The target is an XRE family transcriptional regulator from Phascolarctobacterium.

Target sequence, whose residues carry no prefix: MTNEKRVIENLRENYQEIISNYVITAYAASRHASVSAGMVCTPPLSSLSNIKNIVKSFSNTCDIYPSIIKYCEEKDIAENELYKKAHVSKTVFSKIRSMKDTGYKPSKSTILCLCLALELNNKETEEMLNIAGYSLSGDIIADKIVSYCISKRYYDVYDIENLILEKTGGAYLYS

Starting antibody Fv, with heavy (H:) and light (L:) chains each numbered sequentially: VH: QVQLVQSGAEVKKPGASVKVSCKAFGYTSDSYAIHWVRQAPGQGLEWVGWIFFSKDATNYAQKFQGRVTMTRDTSISTAYMELSRLRSDDTAVYYCARLDPDIGTPDIWGQGTMVTVSS VL: DIQMTQSPSSVSASVGDRVTIACRASESIDSFLNWYQQRPGKAPQLLIYAASRLVSGVPSRFSGSGSGTDFTLTINSLQPEDFATYYCQQYLSVPLTFGGGTKLEIK

Every structure and change in binding described here is a computed prediction, not a measurement.

## Step 1: Two light-chain aromatics

True or false: the L:F32Y + L:Y91M variant and the starting design are predicted to bind about equally?

False. The variant is predicted to bind far worse, and it cannot be placed reliably on the target. In the starting design, L:F32 in CDR-L1 lies against target residues D139, I140, I141 and K144, while L:Y91 in CDR-L3 also rests on I141. One mutation adds a hydroxyl and the other swaps a ring for a flexible chain, so either could upset that shared patch.

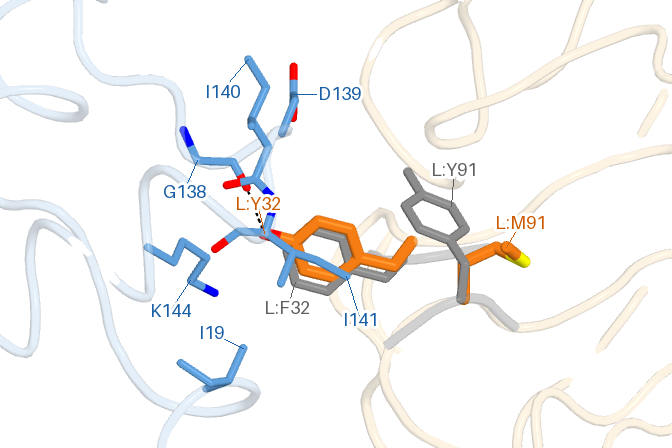
L:F32Y + L:Y91M near target D139, I140, I141 and K144, with old side chains in gray, new ones in orange and target residues in blue. In every panel, a dashed line is a polar contact in that particular model; a bond that most other predictions lack is treated as absent in the text.

## Step 2: Valine in CDR-L1

In what direction, if any, does L:F32V move predicted binding?

Sharply downward, with no dependable bound structure. Valine is still hydrophobic, but it is short and branched. It probably cannot cover the surface from target D139 to K144 that the flat phenylalanine ring spans.

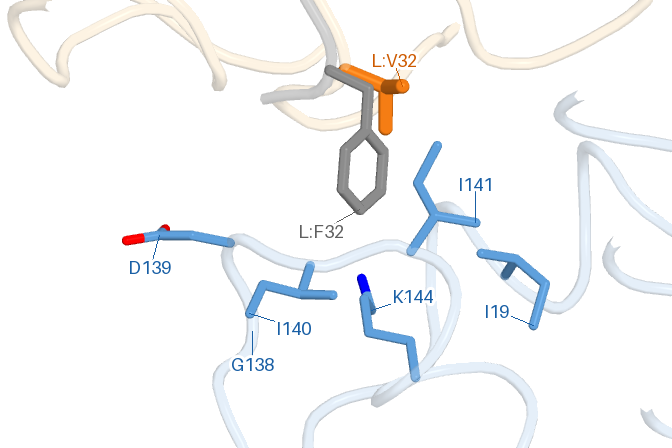
L:F32V laid onto the earlier design's pose, beside target D139, I140, I141 and K144.

## Step 3: CDR-L1 and CDR-L2 together

Can L:F32V + L:A50N be regarded as beneficial for engaging the target?

No, it is predicted to be highly detrimental, and the binding arrangement is again uncertain. The small L:A50 in CDR-L2 originally sits against target D139. Asparagine could in principle donate a hydrogen bond there, but it does not rescue L:F32V, and its own effect remains unknown.

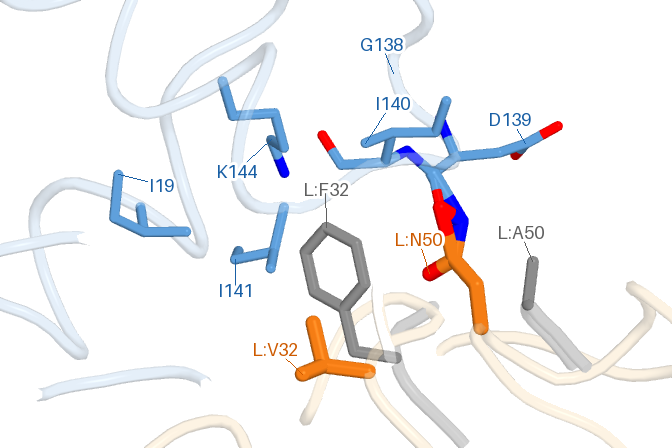
L:F32V + L:A50N with target G138 through I141 and K144.

## Step 4: Two positive charges

How is binding affected by L:S52K + L:Y91R?

Positively, according to the prediction, and both mutations enter the best design so far. Position L:52 in CDR-L2 makes no lasting contact as either serine or lysine. L:R91 only grazes target I141, where the tyrosine was packed, and H:P101 gains a contact with target G170.

The added positive charge may suit the neighborhood of the acidic target D139. Neither new side chain forms a salt bridge, though, and the contacts do not reveal which mutation helps.

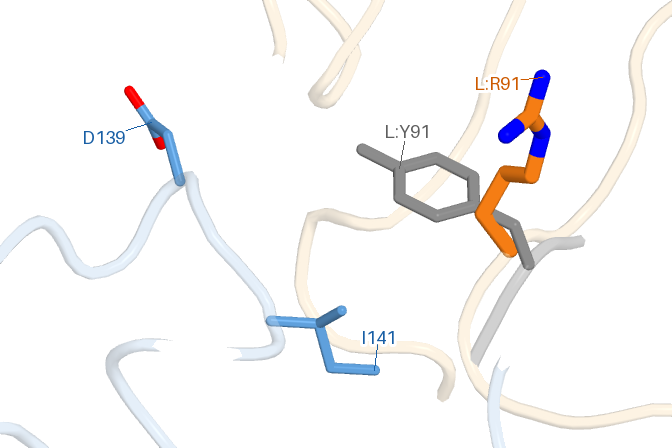
L:Y91R beside target D139 and I141.

## Step 5: Glycine and proline

The H:S31G + L:S93P variant is expected to bind about as well as the best design so far. True or false?

False, it is predicted to bind worse. In CDR-H1, H:S31 only brushes target A171 and Y174, whereas glycine makes a backbone hydrogen bond with A171. In CDR-L3, proline keeps the serine's contact with target Q16 but lets go of Y15.

Elsewhere, L:E27 and L:S28 gain hydrogen bonds to Q16, and H:A33 meets target G169. However, H:H35 loses its packing and hydrogen bond with G169, and L:V94 loses its backbone bond to target K167. Both mutations alter backbone flexibility, so the loops may shift in a way that costs more than it gains.

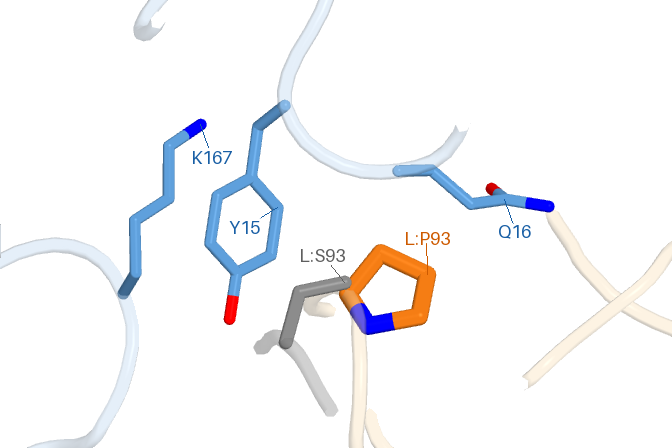
L:S93P with target Y15, Q16 and K167.

## Step 6: Glutamate in CDR-L3

Which way, if at all, does L:S93E shift binding?

Upward, in the prediction, so it joins the best design so far. Serine touches target Y15 and Q16, while glutamate rests on Y15 alone. Q16 parts from L:I2 and instead meets L:E27 and hydrogen bonds with the backbone of L:S28.

The gain belongs to this one mutation, but its cause is less clear. A negative charge may suit the nearby target K167, although no salt bridge appears.

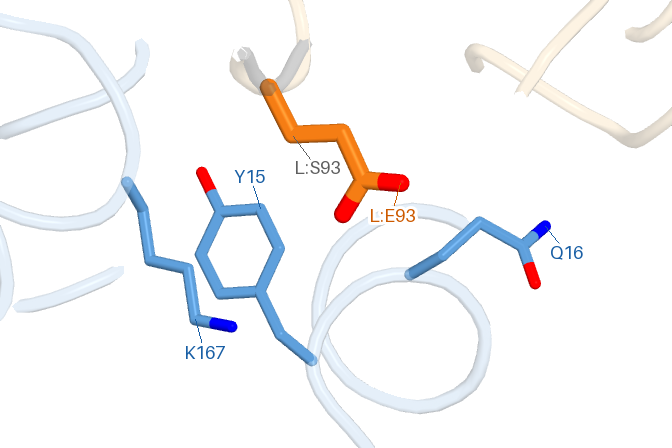
L:S93E with target Y15, Q16 and K167.

## Step 7: Both CDR3 loops

Does H:D102M + L:V94Q count as beneficial for binding?

No, predicted binding falls steeply, and no trustworthy complex emerges. Beforehand, H:D102 has no stable contact, while L:V94 lies against target K167 and T168 and shares a backbone hydrogen bond with K167. A longer, polar glutamine might disturb that close fit, but removing the charge from CDR-H3 could also matter.

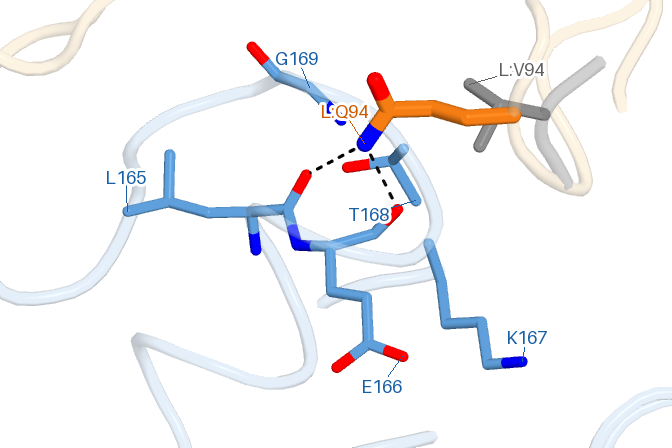
L:V94Q beside the target stretch from L165 to G169.

## Step 8: One ring out, one ring in

What happens to binding with H:F52V + L:R91Y?

It is predicted to improve, making this the best design so far. In CDR-H2, valine keeps the phenylalanine's contact with target L165 and touches G169 in place of A171. Nearby, H:W50 leaves L165 and settles against target K167 and T168.

L:91 returns to its starting tyrosine, trading the hydrogen bond that arginine now makes to the T168 backbone for packing on target I141. The contacts of H:P101 with target G170 and L:L92 with I141 drop away. A smaller residue at H:52 may let the tryptophan seat better, though neither mutation is tested alone.

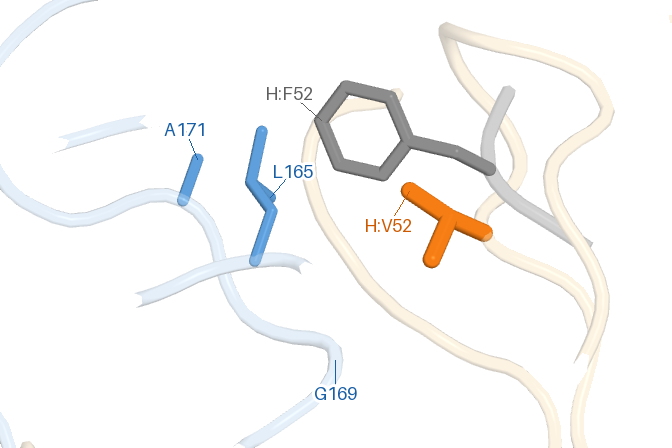
H:F52V with target L165, G169 and A171.

## Step 9: Two hydroxyl groups

True or false: H:Y32F + L:Y91F leaves predicted binding about where it is?

False. It is predicted to be far weaker, with no clear placement on the target. H:Y32 in CDR-H1 only skims target G169, and L:Y91 rests on I141. Both rings survive the mutations, so those contacts do not explain such a large drop or show which hydroxyl matters.

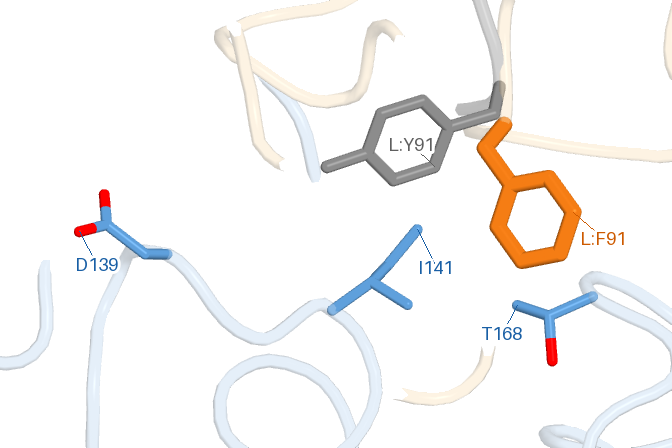
L:Y91F with target D139, I141 and T168.

## Step 10: Opposite charges in CDR-L3

In what direction, if any, does L:Y91K + L:E93D move binding?

Predicted binding stays roughly put, and the pair is not kept. Lysine only just reaches target I141, where tyrosine packs. Aspartate retains the contacts that glutamate has by now with target Y15 and Q16, and adds a hydrogen bond to Q16 and a salt bridge to target K167.

H:W50 picks up target E166 and L:I2 regains Q16, while L:S28 loses its backbone bond to Q16. The gains and losses may simply cancel.

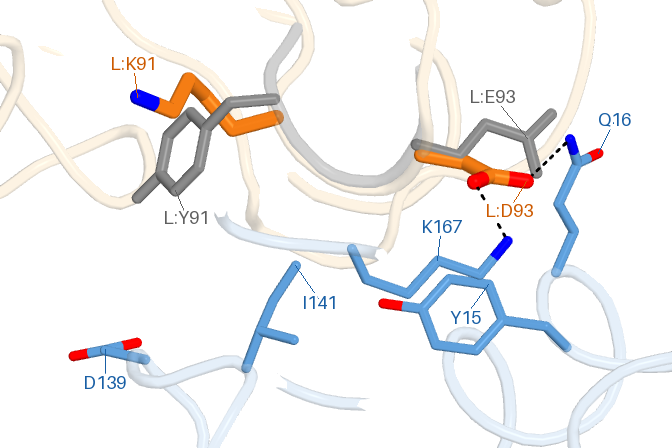
L:Y91K + L:E93D with target Y15, Q16, I141 and K167.

## Step 11: Neighbors in CDR-H2

Is H:V52F + H:F53P good for engaging the target?

No, it is predicted to be very harmful, leaving the complex poorly defined. H:V52 contacts target L165 and G169, while H:F53 has no consistent partner. Earlier designs dock with phenylalanine at H:52, so proline distorting the loop is a plausible cause, perhaps compounded by the larger neighbor.

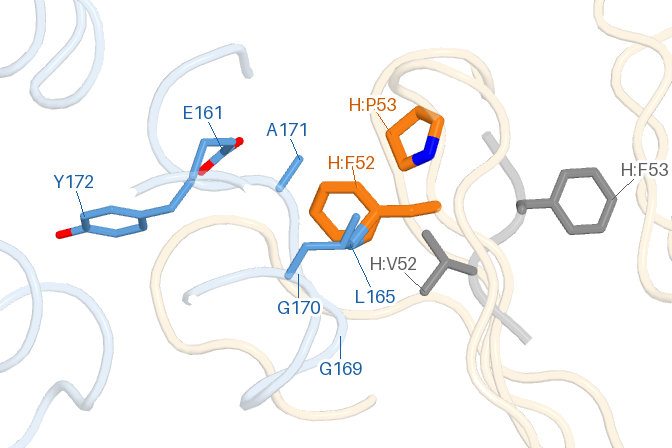
H:V52F + H:F53P near target L165, G169, G170 and A171.

## Step 12: Tyrosine in CDR-L1

How is binding affected by L:F32Y alone?

Very negatively, the prediction says, and no convincing docked arrangement remains. The only addition is a hydroxyl on the ring that lies against target D139, I140, I141 and K144. That site probably lacks the room or the hydrogen-bond partner it needs. This mutation could therefore account for step 1 without any harm from L:Y91M.

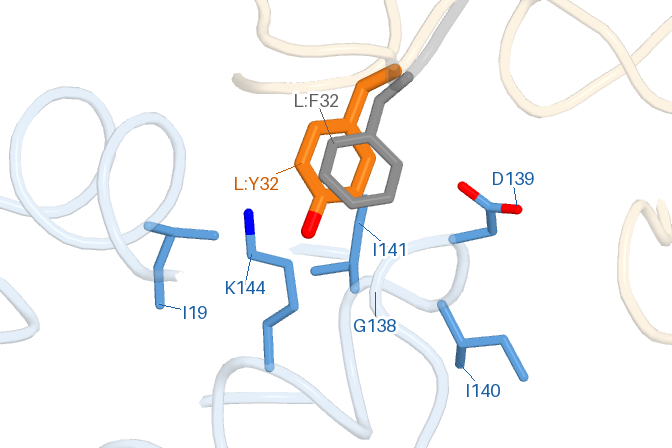
L:F32Y laid onto the earlier design's pose, beside target D139, I140, I141 and K144.

## Step 13: An extra methyl group

The L:S28T variant and the best design so far are expected to bind about equally. True or false?

True, the predictions are about level, and serine stays. Threonine preserves the hydrogen bond to target Q16, which comes from the CDR-L1 backbone and so is available to either residue. It also touches target S20, with no evident benefit.

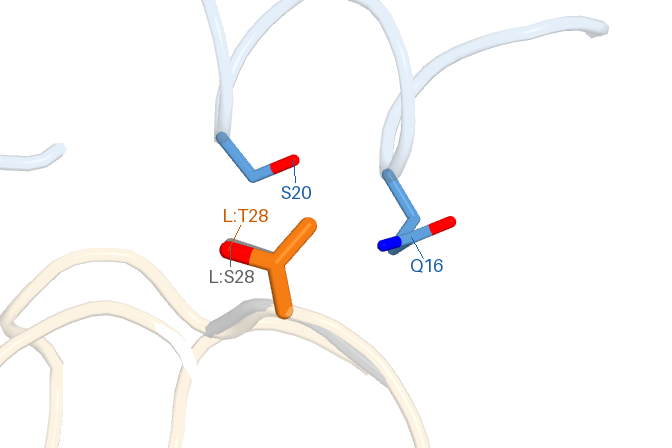
L:S28T with target Q16 and S20.

## Step 14: Amides for aromatics

Where does H:W50Q + L:F32N take predicted binding?

Far downward, with no reliable fit to the target. H:W50 covers target K167, T168 and G169, and L:F32 covers the patch around I140 and I141. Smaller polar amides probably cannot replace those broad surfaces. Since other mutations at L:32 are so damaging alone, the tryptophan's share of the loss is unknown.

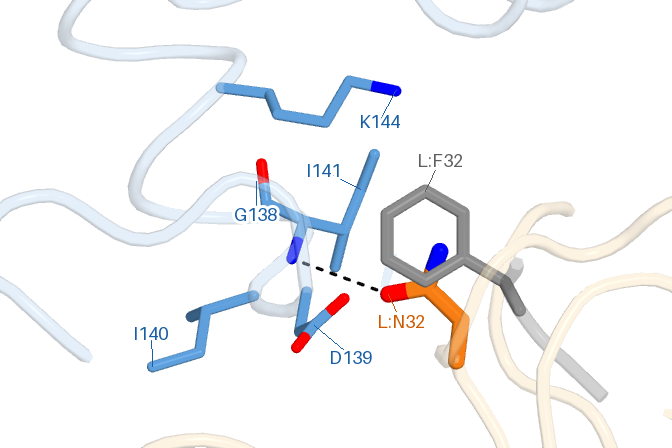
L:F32N with target D139, I140, I141 and K144.

## What the predictions favor

The best design overall comes from step 8. It carries H:F52V + L:S52K + L:S93E and is predicted to bind far better than the start, with a confidently modelled interface.

Its sequence: VH: QVQLVQSGAEVKKPGASVKVSCKAFGYTSDSYAIHWVRQAPGQGLEWVGWIVFSKDATNYAQKFQGRVTMTRDTSISTAYMELSRLRSDDTAVYYCARLDPDIGTPDIWGQGTMVTVSS VL: DIQMTQSPSSVSASVGDRVTIACRASESIDSFLNWYQQRPGKAPQLLIYAAKRLVSGVPSRFSGSGSGTDFTLTINSLQPEDFATYYCQQYLEVPLTFGGGTKLEIK

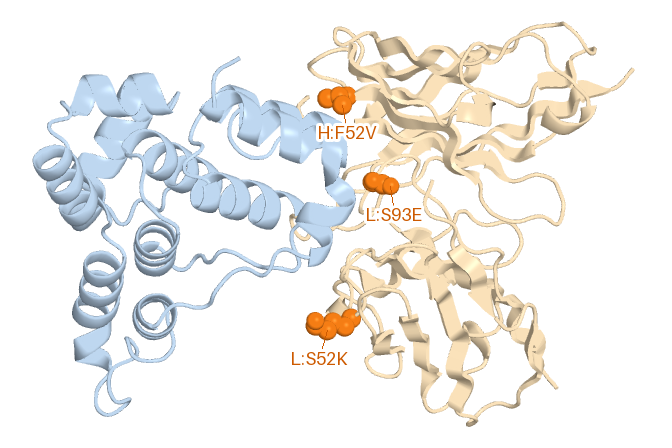
The final complex, with the target in pale blue, the binder in pale orange and the side chains of H:F52V, L:S52K and L:S93E as orange spheres.

The clearest preference is for phenylalanine at L:32, against target D139, I140, I141 and K144. Around it, L:Y91 rests on I141, L:A50 on D139 and H:D102 on I140, while salt bridges join L:D30 to K144 and L:R53 to D139. L:91 appears more adaptable than L:32, accepting arginine or lysine in the pairs tried.

Along target L165 to G169, the favored arrangement is the broad H:W50 beside a compact, hydrophobic H:V52. At target Y15 and Q16, it combines packing by L:L92, backbone hydrogen bonds from L:L92 and L:S28, and an acidic side chain at L:93.

The predictions argue against shrinking L:F32 or making it more polar. With less certainty, because these mutations come only in pairs, they also disfavor proline at H:53 or L:93, glutamine at H:50 or L:94, methionine at H:102, and removing the hydroxyls of H:Y32 and L:Y91 together.